# An antibody Fv against a nucleotidyl transferase domain

The starting design was an antibody Fv set against a polymerase nucleotidyl transferase domain-containing protein from Thermodesulfobacteriota.

Target: MLKRYITELKDILIKLNPYKAILFGSSVSGDFTDESDLDLIVILEKNDMPRNFDERTHNYSWVKEFLKPLNNKVPMDIIVYTKPEWSNFMKADNSFTREVLEKGVVLI

Starting design: VH: QVQLEQSGAEVKKPGSSVKVSCKASGPGFDFYVISWVRQAPGQGLEWMGRIFPLLDTINYAQKFQGRVTFTADKSTATSYMELRSLKSEDTAVYYCARVLNRAVIPSIDVWGLGTTVTVSS VL: DIVMTQSPLSLPVIPGEPASISCRSSQSLLDDTGFNRLDWYLQKPGQSPQLLIYLASRRFSGVPDRFSGSGSGTDFTLTISRVEAEDVGVYYCLQNTPTYPWTFGGGTKLEIK

Predicted structure:
Amino acid sequence: MLKRYITELKDILIKLNPYKAILFGSSVSGDFTDESDLDLIVILEKNDMPRNFDERTHNYSWVKEFLKPLNNKVPMDIIVYTKPEWSNFMKADNSFTREVLEKGVVLI
Amino acid sequence: QVQLEQSGAEVKKPGSSVKVSCKASGPGFDFYVISWVRQAPGQGLEWMGRIFPLLDTINYAQKFQGRVTFTADKSTATSYMELRSLKSEDTAVYYCARVLNRAVIPSIDVWGLGTTVTVSS
Amino acid sequence: DIVMTQSPLSLPVIPGEPASISCRSSQSLLDDTGFNRLDWYLQKPGQSPQLLIYLASRRFSGVPDRFSGSGSGTDFTLTISRVEAEDVGVYYCLQNTPTYPWTFGGGTKLEIK
């Protein structure tokens, strides 16, 4: 079951063509069940910080539209970053950042 | 805790092939990226390539392109490295290793104990 | 291929003293988000390698805080603030940039005087 969702997700991500897409949480910890969410970080090929909340919301909505066919089948928790936002996330060096860096799975 | 169990030592003649196995003992093999690294006697570490079975992606170091094949069997949680047309220079310890930190910076965190392959006539 | 050059090749140290190991790359290891793709490994005698430092400066889980990494771009340093007898072995840097192959430095053998 998880493998089928990952295959479909990969196919969607190829069309989206992000800088990176990272699967994290229960889907990669070995605790994934039929009731689990797919937890995903998508890093866009954008070199600028979003200038305001509207731009950040646009980035999120763009990615969510690509993922909608899969999200209709399995709950997803989606985080969308530009490259500078991702760099800031990595620099924070907190427990969540370390968990994503150490345990997350790069799909693209 | 993940452990990587490798097949036993092998003695081979030049021109033959060797196939080394690497079995994961722990959950999550579907998400493993496995690198193969070798170390000739008294020498440093040499990266041979990697396989990510979940996404069917493989990269070989150019030096080994055409001579090495990586495969994996998800049902047995086992990865394989086959090196063909063996030469005496291929005498080495061959390690399989799990790549951690797949999300950002892939780092090798779990190493097998190594498989000694000796190529002699 | 990115060439990784380590120095010194051999490093005899008195227990309790500091040690520094240098690693230089033929190309910058900064990725396009500004992070250095450089790991440090220790291979103790008769053992498989083990990860110490990733992203040039971050200690892997369970690694003592006497180990630290620094540097950027092409020049990197592993520092052991107070060497202990258990630190004996060969230290390797590894570049793990997205441009394959990954390449190791030639190694630095740390020994007790």

Structures and outcomes were all computed, and none was confirmed by experiment. Numbering is sequential along each chain; binder residues carry VH or VL, and unlabelled residues are the target's.

CDR-H1 and CDR-H2 covered a hydrophobic patch including Leu2, Ile6, Val28 and Leu107. CDR-H3 lay against Ile22, Trp86, Met90 and Leu101, while CDR-L1 reached Tyr19 and Lys83.

## The heavy-chain loops and CDR-L1

The variant VH L54Y + L55M + N101I lost predicted affinity against the start. In CDR-H2, VH Leu54 had touched Ile6, and VH Leu55 Lys10 and Leu107; in CDR-H3, VH Asn101 had hydrogen-bonded to the Leu101 backbone, which an isoleucine side chain cannot do. The variant could not be placed reliably, leaving the cause open.

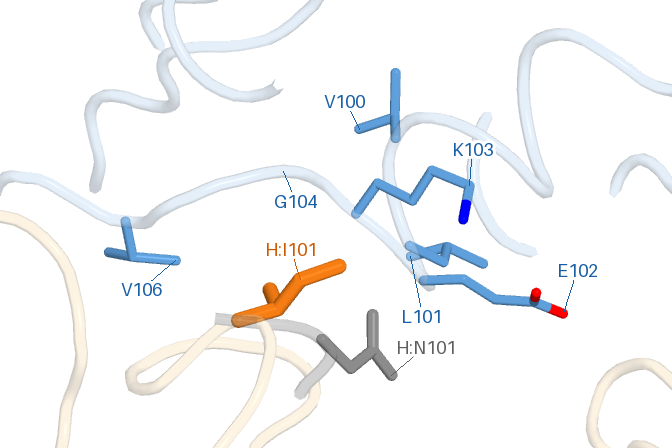
VH N101I near Leu101 and Val106, with the old side chain gray, the new one orange and target residues blue. These views use one predicted model apiece and draw its polar contacts as dashes; some don't hold up in repeat predictions, and the text doesn't count them.

With VH V104P, predicted binding improved. The valine had touched Trp86, Met90 and Leu101; the proline kept only Met90. The Fv shifted, bringing VH Leu55 onto Ile6 and breaking the VL Tyr54 and VL Arg58 hydrogen bonds to the target. Proline may have favored a better-seated loop. This became the best design so far.

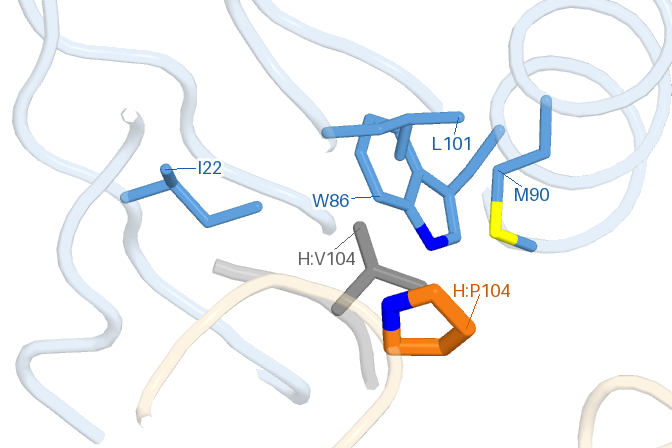
VH V104P beside Trp86, Met90 and Leu101.

VH F31W + P104S with VL D32N was modelled as a probable impairment. The tryptophan added Leu23 and Ser27 to the CDR-H1 contacts, and the serine traded Met90 for hydrogen bonds to Leu101. The neutral asparagine, however, gave up the VL Asp32 salt bridge to Lys83. That loss may have outweighed the additions, though no mutation was isolated.

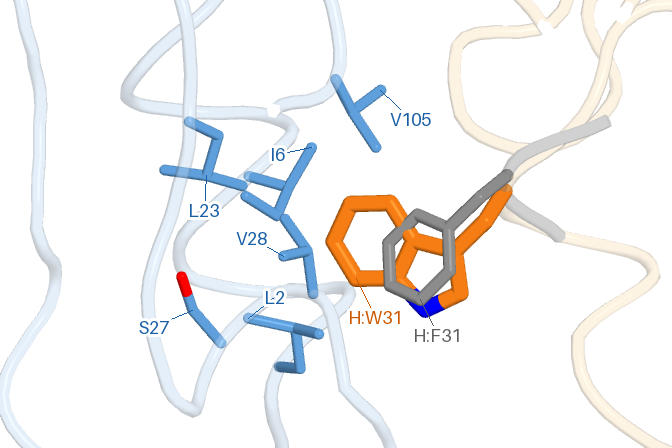
VH F31W among Leu2, Leu23, Ser27, Val28 and Val105.

The variant VL T33V gained predicted affinity and was carried forward. The threonine had rested on Tyr19 and Trp86; the valine met Tyr19, Lys83 and Met90, and VH Arg102 gained a hydrogen bond to the Glu102 backbone. Replacing a hydroxyl with a methyl plausibly suited these largely nonpolar surroundings.

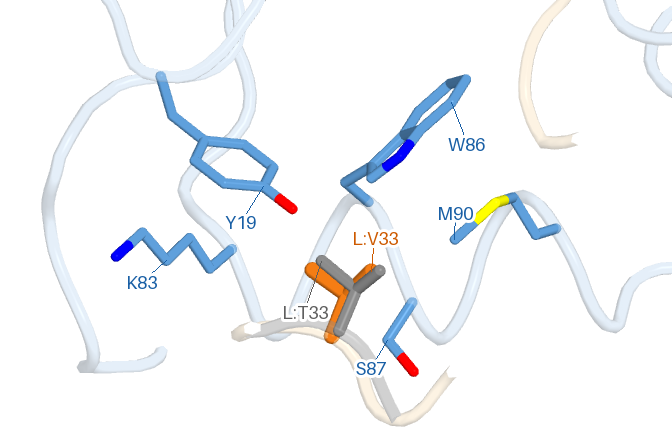
VL T33V near Tyr19, Lys83, Trp86 and Met90.

With VH T57E, predicted binding suffered badly. The threonine, in CDR-H2, had only grazed Lys10. Although glutamate might seem a natural partner for lysine, no dependable pose emerged to explain the result.

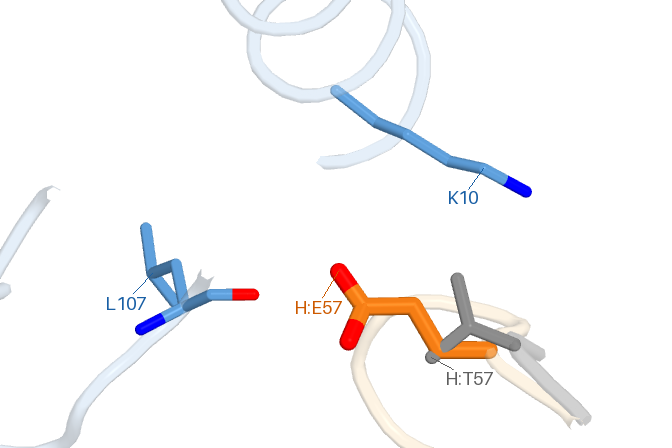
VH T57E, laid onto the earlier design's pose, near Lys10 and Leu107.

VH L55D + A103I was computed to be a large impairment. VH Leu55 had packed against Ile6, Lys10 and Leu107, and VH Ala103 against Trp86. The new pose was uncertain; a charge on the hydrophobic patch or crowding in CDR-H3 could each have contributed.

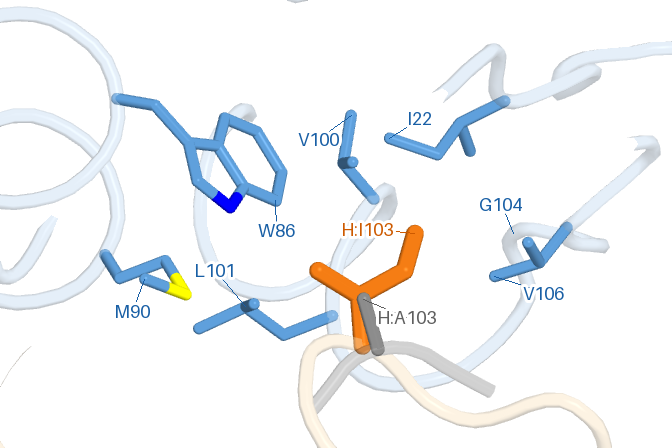
VH A103I among Ile22, Trp86, Leu101 and Val106.

The variant VH L54K lost much predicted affinity. The leucine had covered Leu2 and Ile6, whereas the lysine kept only Ile6, and VH Phe52 came off Leu107. A charged side chain probably fitted this greasy surface poorly.

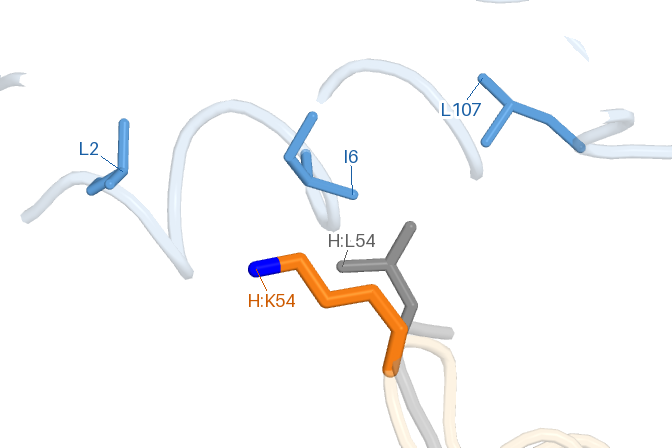
VH L54K beside Leu2, Ile6 and Leu107.

With VH R102N, predicted binding fell sharply. The arginine had bonded to the Glu102 backbone and lain against Lys103; the shorter asparagine bonded to the Leu101 backbone instead. VH Phe52 left Leu107, VH Leu55 left Ile6 and VL Val33 left Met90, suggesting a loosening across the interface.

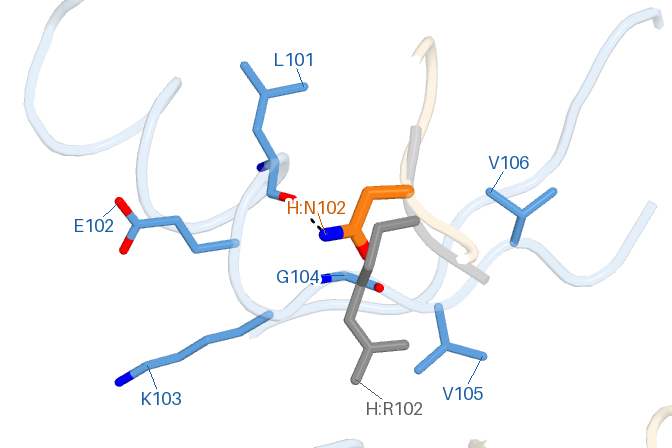
VH R102N near Leu101, Glu102 and Lys103.

VH L55I with VL D32Y was modelled as a probable setback. The isoleucine retained the backbone hydrogen bond to Lys10 but stopped packing on it. The tyrosine removed an unfavorable charge near Glu45, yet exchanged the Lys83 salt bridge for a hydrogen bond to that residue's backbone. Either change could have been responsible.

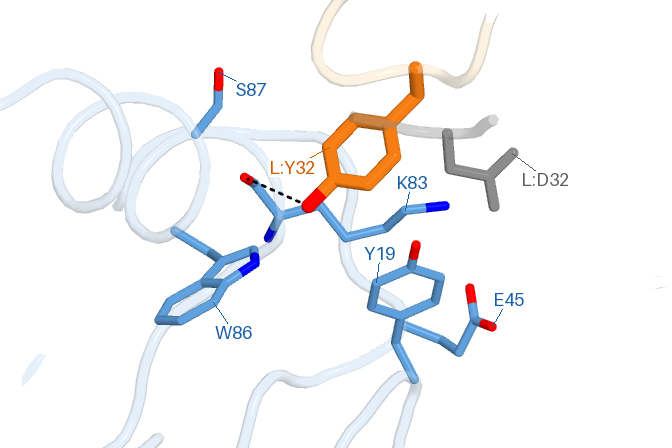
VL D32Y near Tyr19, Glu45 and Lys83.

## The CDR-H3 tip and neighboring loops

The variant VH A103P + P104I gained predicted affinity and became the best design so far. Where the alanine had touched only Trp86, VH Pro103 nestled among Ile22, Trp86, Leu101, Gly104 and Val106. VH Ile104 packed on Leu101, which its predecessor had by then only brushed. Together they apparently filled this hydrophobic pocket better.

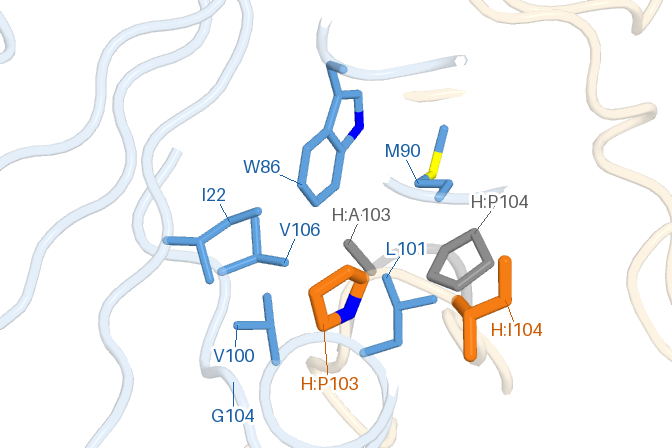
VH A103P + P104I against Ile22, Trp86, Leu101 and Val106.

With VH P103A + I104F, predicted binding suffered. The alanine held Ile22 and Trp86 but lost Leu101, Gly104 and Val106, while the larger phenylalanine reached nothing beyond Leu101. This fitted the idea that the proline ring filled the pocket, without proving it.

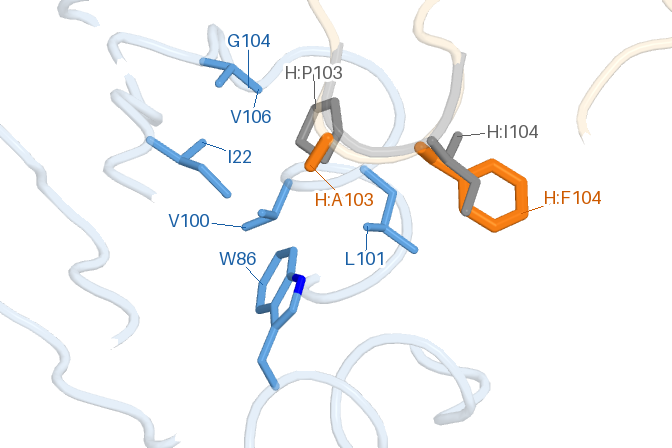
VH P103A + I104F near Ile22, Trp86, Leu101 and Val106.

VH F52V was computed to be a severe impairment. This CDR-H2 phenylalanine had rested on Leu107, and valine was probably too short to hold any steady contact. VH Phe31 also lost Leu2, and VH Leu55 lost Ile6.

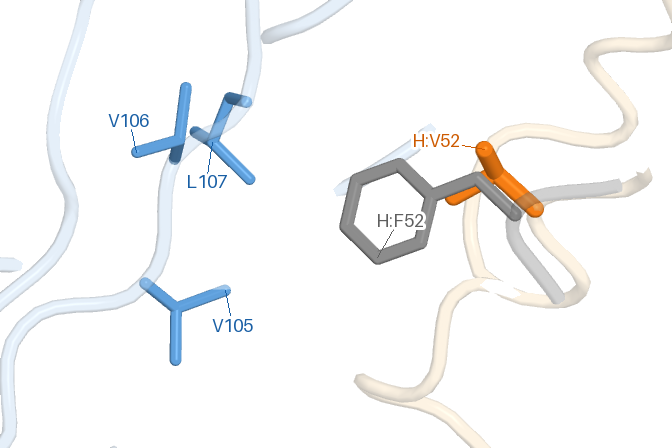
VH F52V facing Val105, Val106 and Leu107.

The variant VH I104L with VL D31N left predicted affinity about level and was not kept. Leucine packed on Leu101 as isoleucine had, and both residues at VL position 31 merely skimmed Tyr19. These conservative swaps seemed to be tolerated.

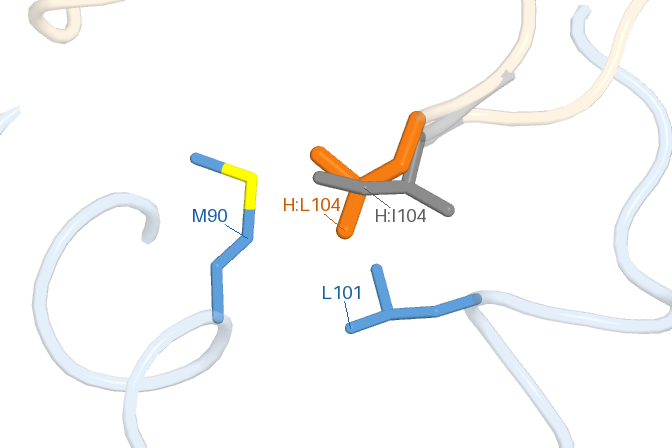
VH I104L beside Met90 and Leu101.

## CDR-H2 and the interface rim

With VH F52Y, predicted binding suffered greatly. The tyrosine formed a hydrogen bond to the Val106 backbone but gave up packing on Leu107, and VH Asn101 stopped packing on Val106. Together with the valine result, this suggested a need for a large ring without a polar tip.

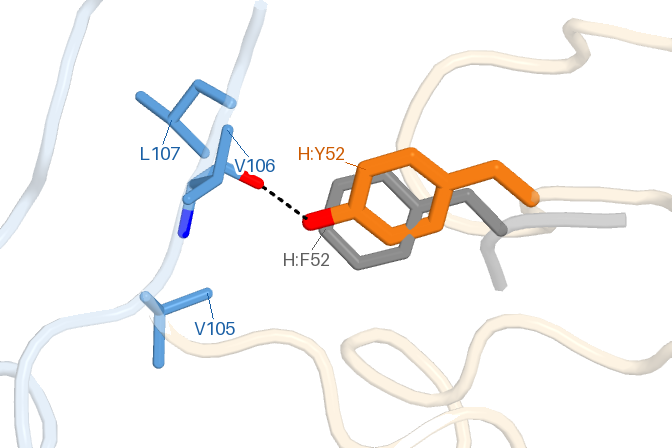
VH F52Y next to Val105, Val106 and Leu107.

VH T57E with VL D31L was modelled as a major impairment. The glutamate only grazed Lys10 and Leu107, forming no salt bridge, and the leucine stayed as peripheral to Tyr19 as the aspartate had been. VH Phe52 lost Leu107 and VL Asp32 lost Tyr19. The glutamate was the likelier cause, having fared badly alone.

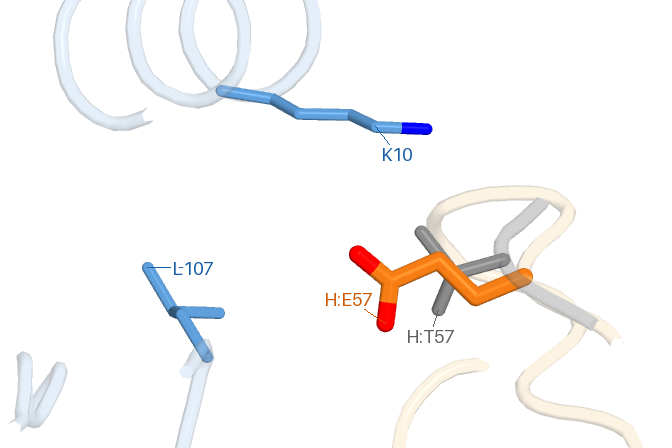
VH T57E near Lys10 and Leu107.

The variant VH L55Y + P103F with VL D31V showed a large loss of predicted affinity. The tyrosine lost Ile6 and the backbone hydrogen bond to Lys10, while reaching Ile108. The phenylalanine left Ile22, Leu101 and Gly104 for Lys20 and Met90, and the valine made no lasting contact. The Fv shifted, perhaps because the aromatic rings were too bulky.

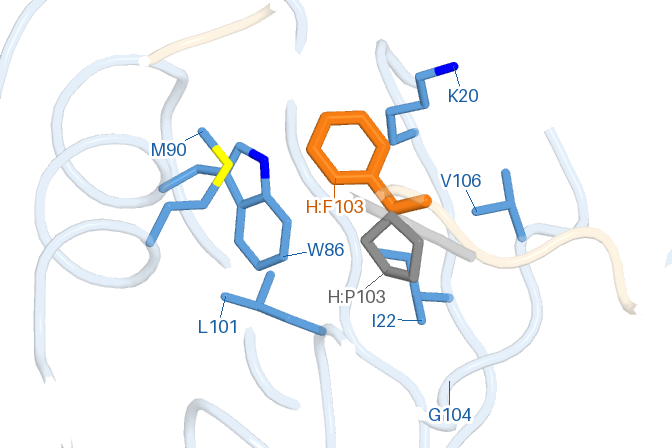
VH P103F among Lys20, Ile22, Trp86, Met90 and Val106.

With VH D30E + L100R + R102T, predicted binding improved, and the mutations were kept. VH Glu30 just brushed Leu2, where the aspartate had by then no steady contact, and neither residue at VH position 100 engaged the target consistently. The threonine still packed on Glu102 but bonded to the Leu101 backbone instead of Glu102's. VH Ile104 gained a backbone hydrogen bond to Leu101, and VL Val33 traded Met90 for Trp86. Asparagine at VH position 102 had also bonded to Leu101 and fared badly, so that bond alone could not explain the gain, and no single mutation could be credited.

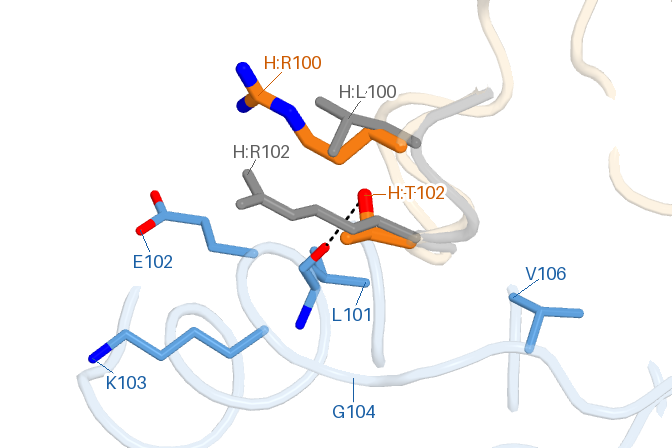
VH R102T + L100R near Leu101, Glu102 and Lys103.

## The interface as a whole

That last design was the best overall, with far stronger predicted binding than the start and a confidently modelled interface. It carried VH D30E + L100R + R102T + A103P + V104I and VL T33V.

Final design: VH: QVQLEQSGAEVKKPGSSVKVSCKASGPGFEFYVISWVRQAPGQGLEWMGRIFPLLDTINYAQKFQGRVTFTADKSTATSYMELRSLKSEDTAVYYCARVRNTPIIPSIDVWGLGTTVTVSS VL: DIVMTQSPLSLPVIPGEPASISCRSSQSLLDDVGFNRLDWYLQKPGQSPQLLIYLASRRFSGVPDRFSGSGSGTDFTLTISRVEAEDVGVYYCLQNTPTYPWTFGGGTKLEIK

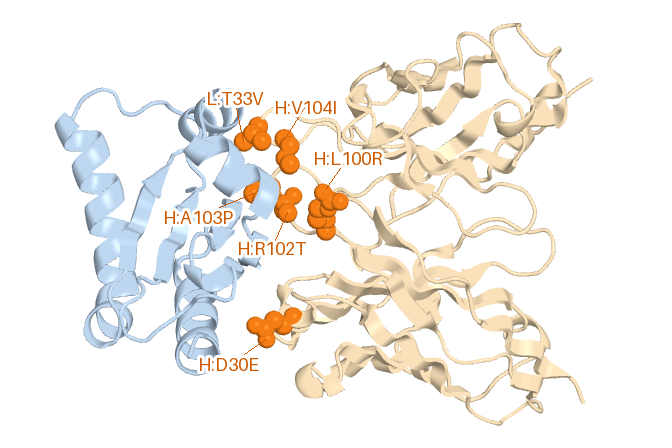
The whole final complex, with the target pale blue, the binder pale orange and side chains that differ from the start as orange spheres.

The predictions favored a close hydrophobic fit: VH Phe31, Phe52, Leu54 and Leu55 over the patch formed by Leu2, Ile6, Val28, Val105 and Leu107, and a compact VH Pro103 in the pocket by Ile22 and Trp86. Beside it, isoleucine or leucine at VH position 104 suited Leu101, while VH Asn101 and VH Thr102 supplied hydrogen bonds to the target's backbone. In CDR-L1, they favored a small nonpolar VL Val33 against Tyr19 and Trp86, and designs that kept VL Asp32 paired with Lys83.

They disfavored lysine at VH position 54, glutamate at VH position 57, asparagine at VH position 102, and either shrinking VH Phe52 or adding a hydroxyl to it. Larger aromatics at VH positions 31, 54, 55, 103 and 104 also appeared only in poorer designs, though always alongside other mutations.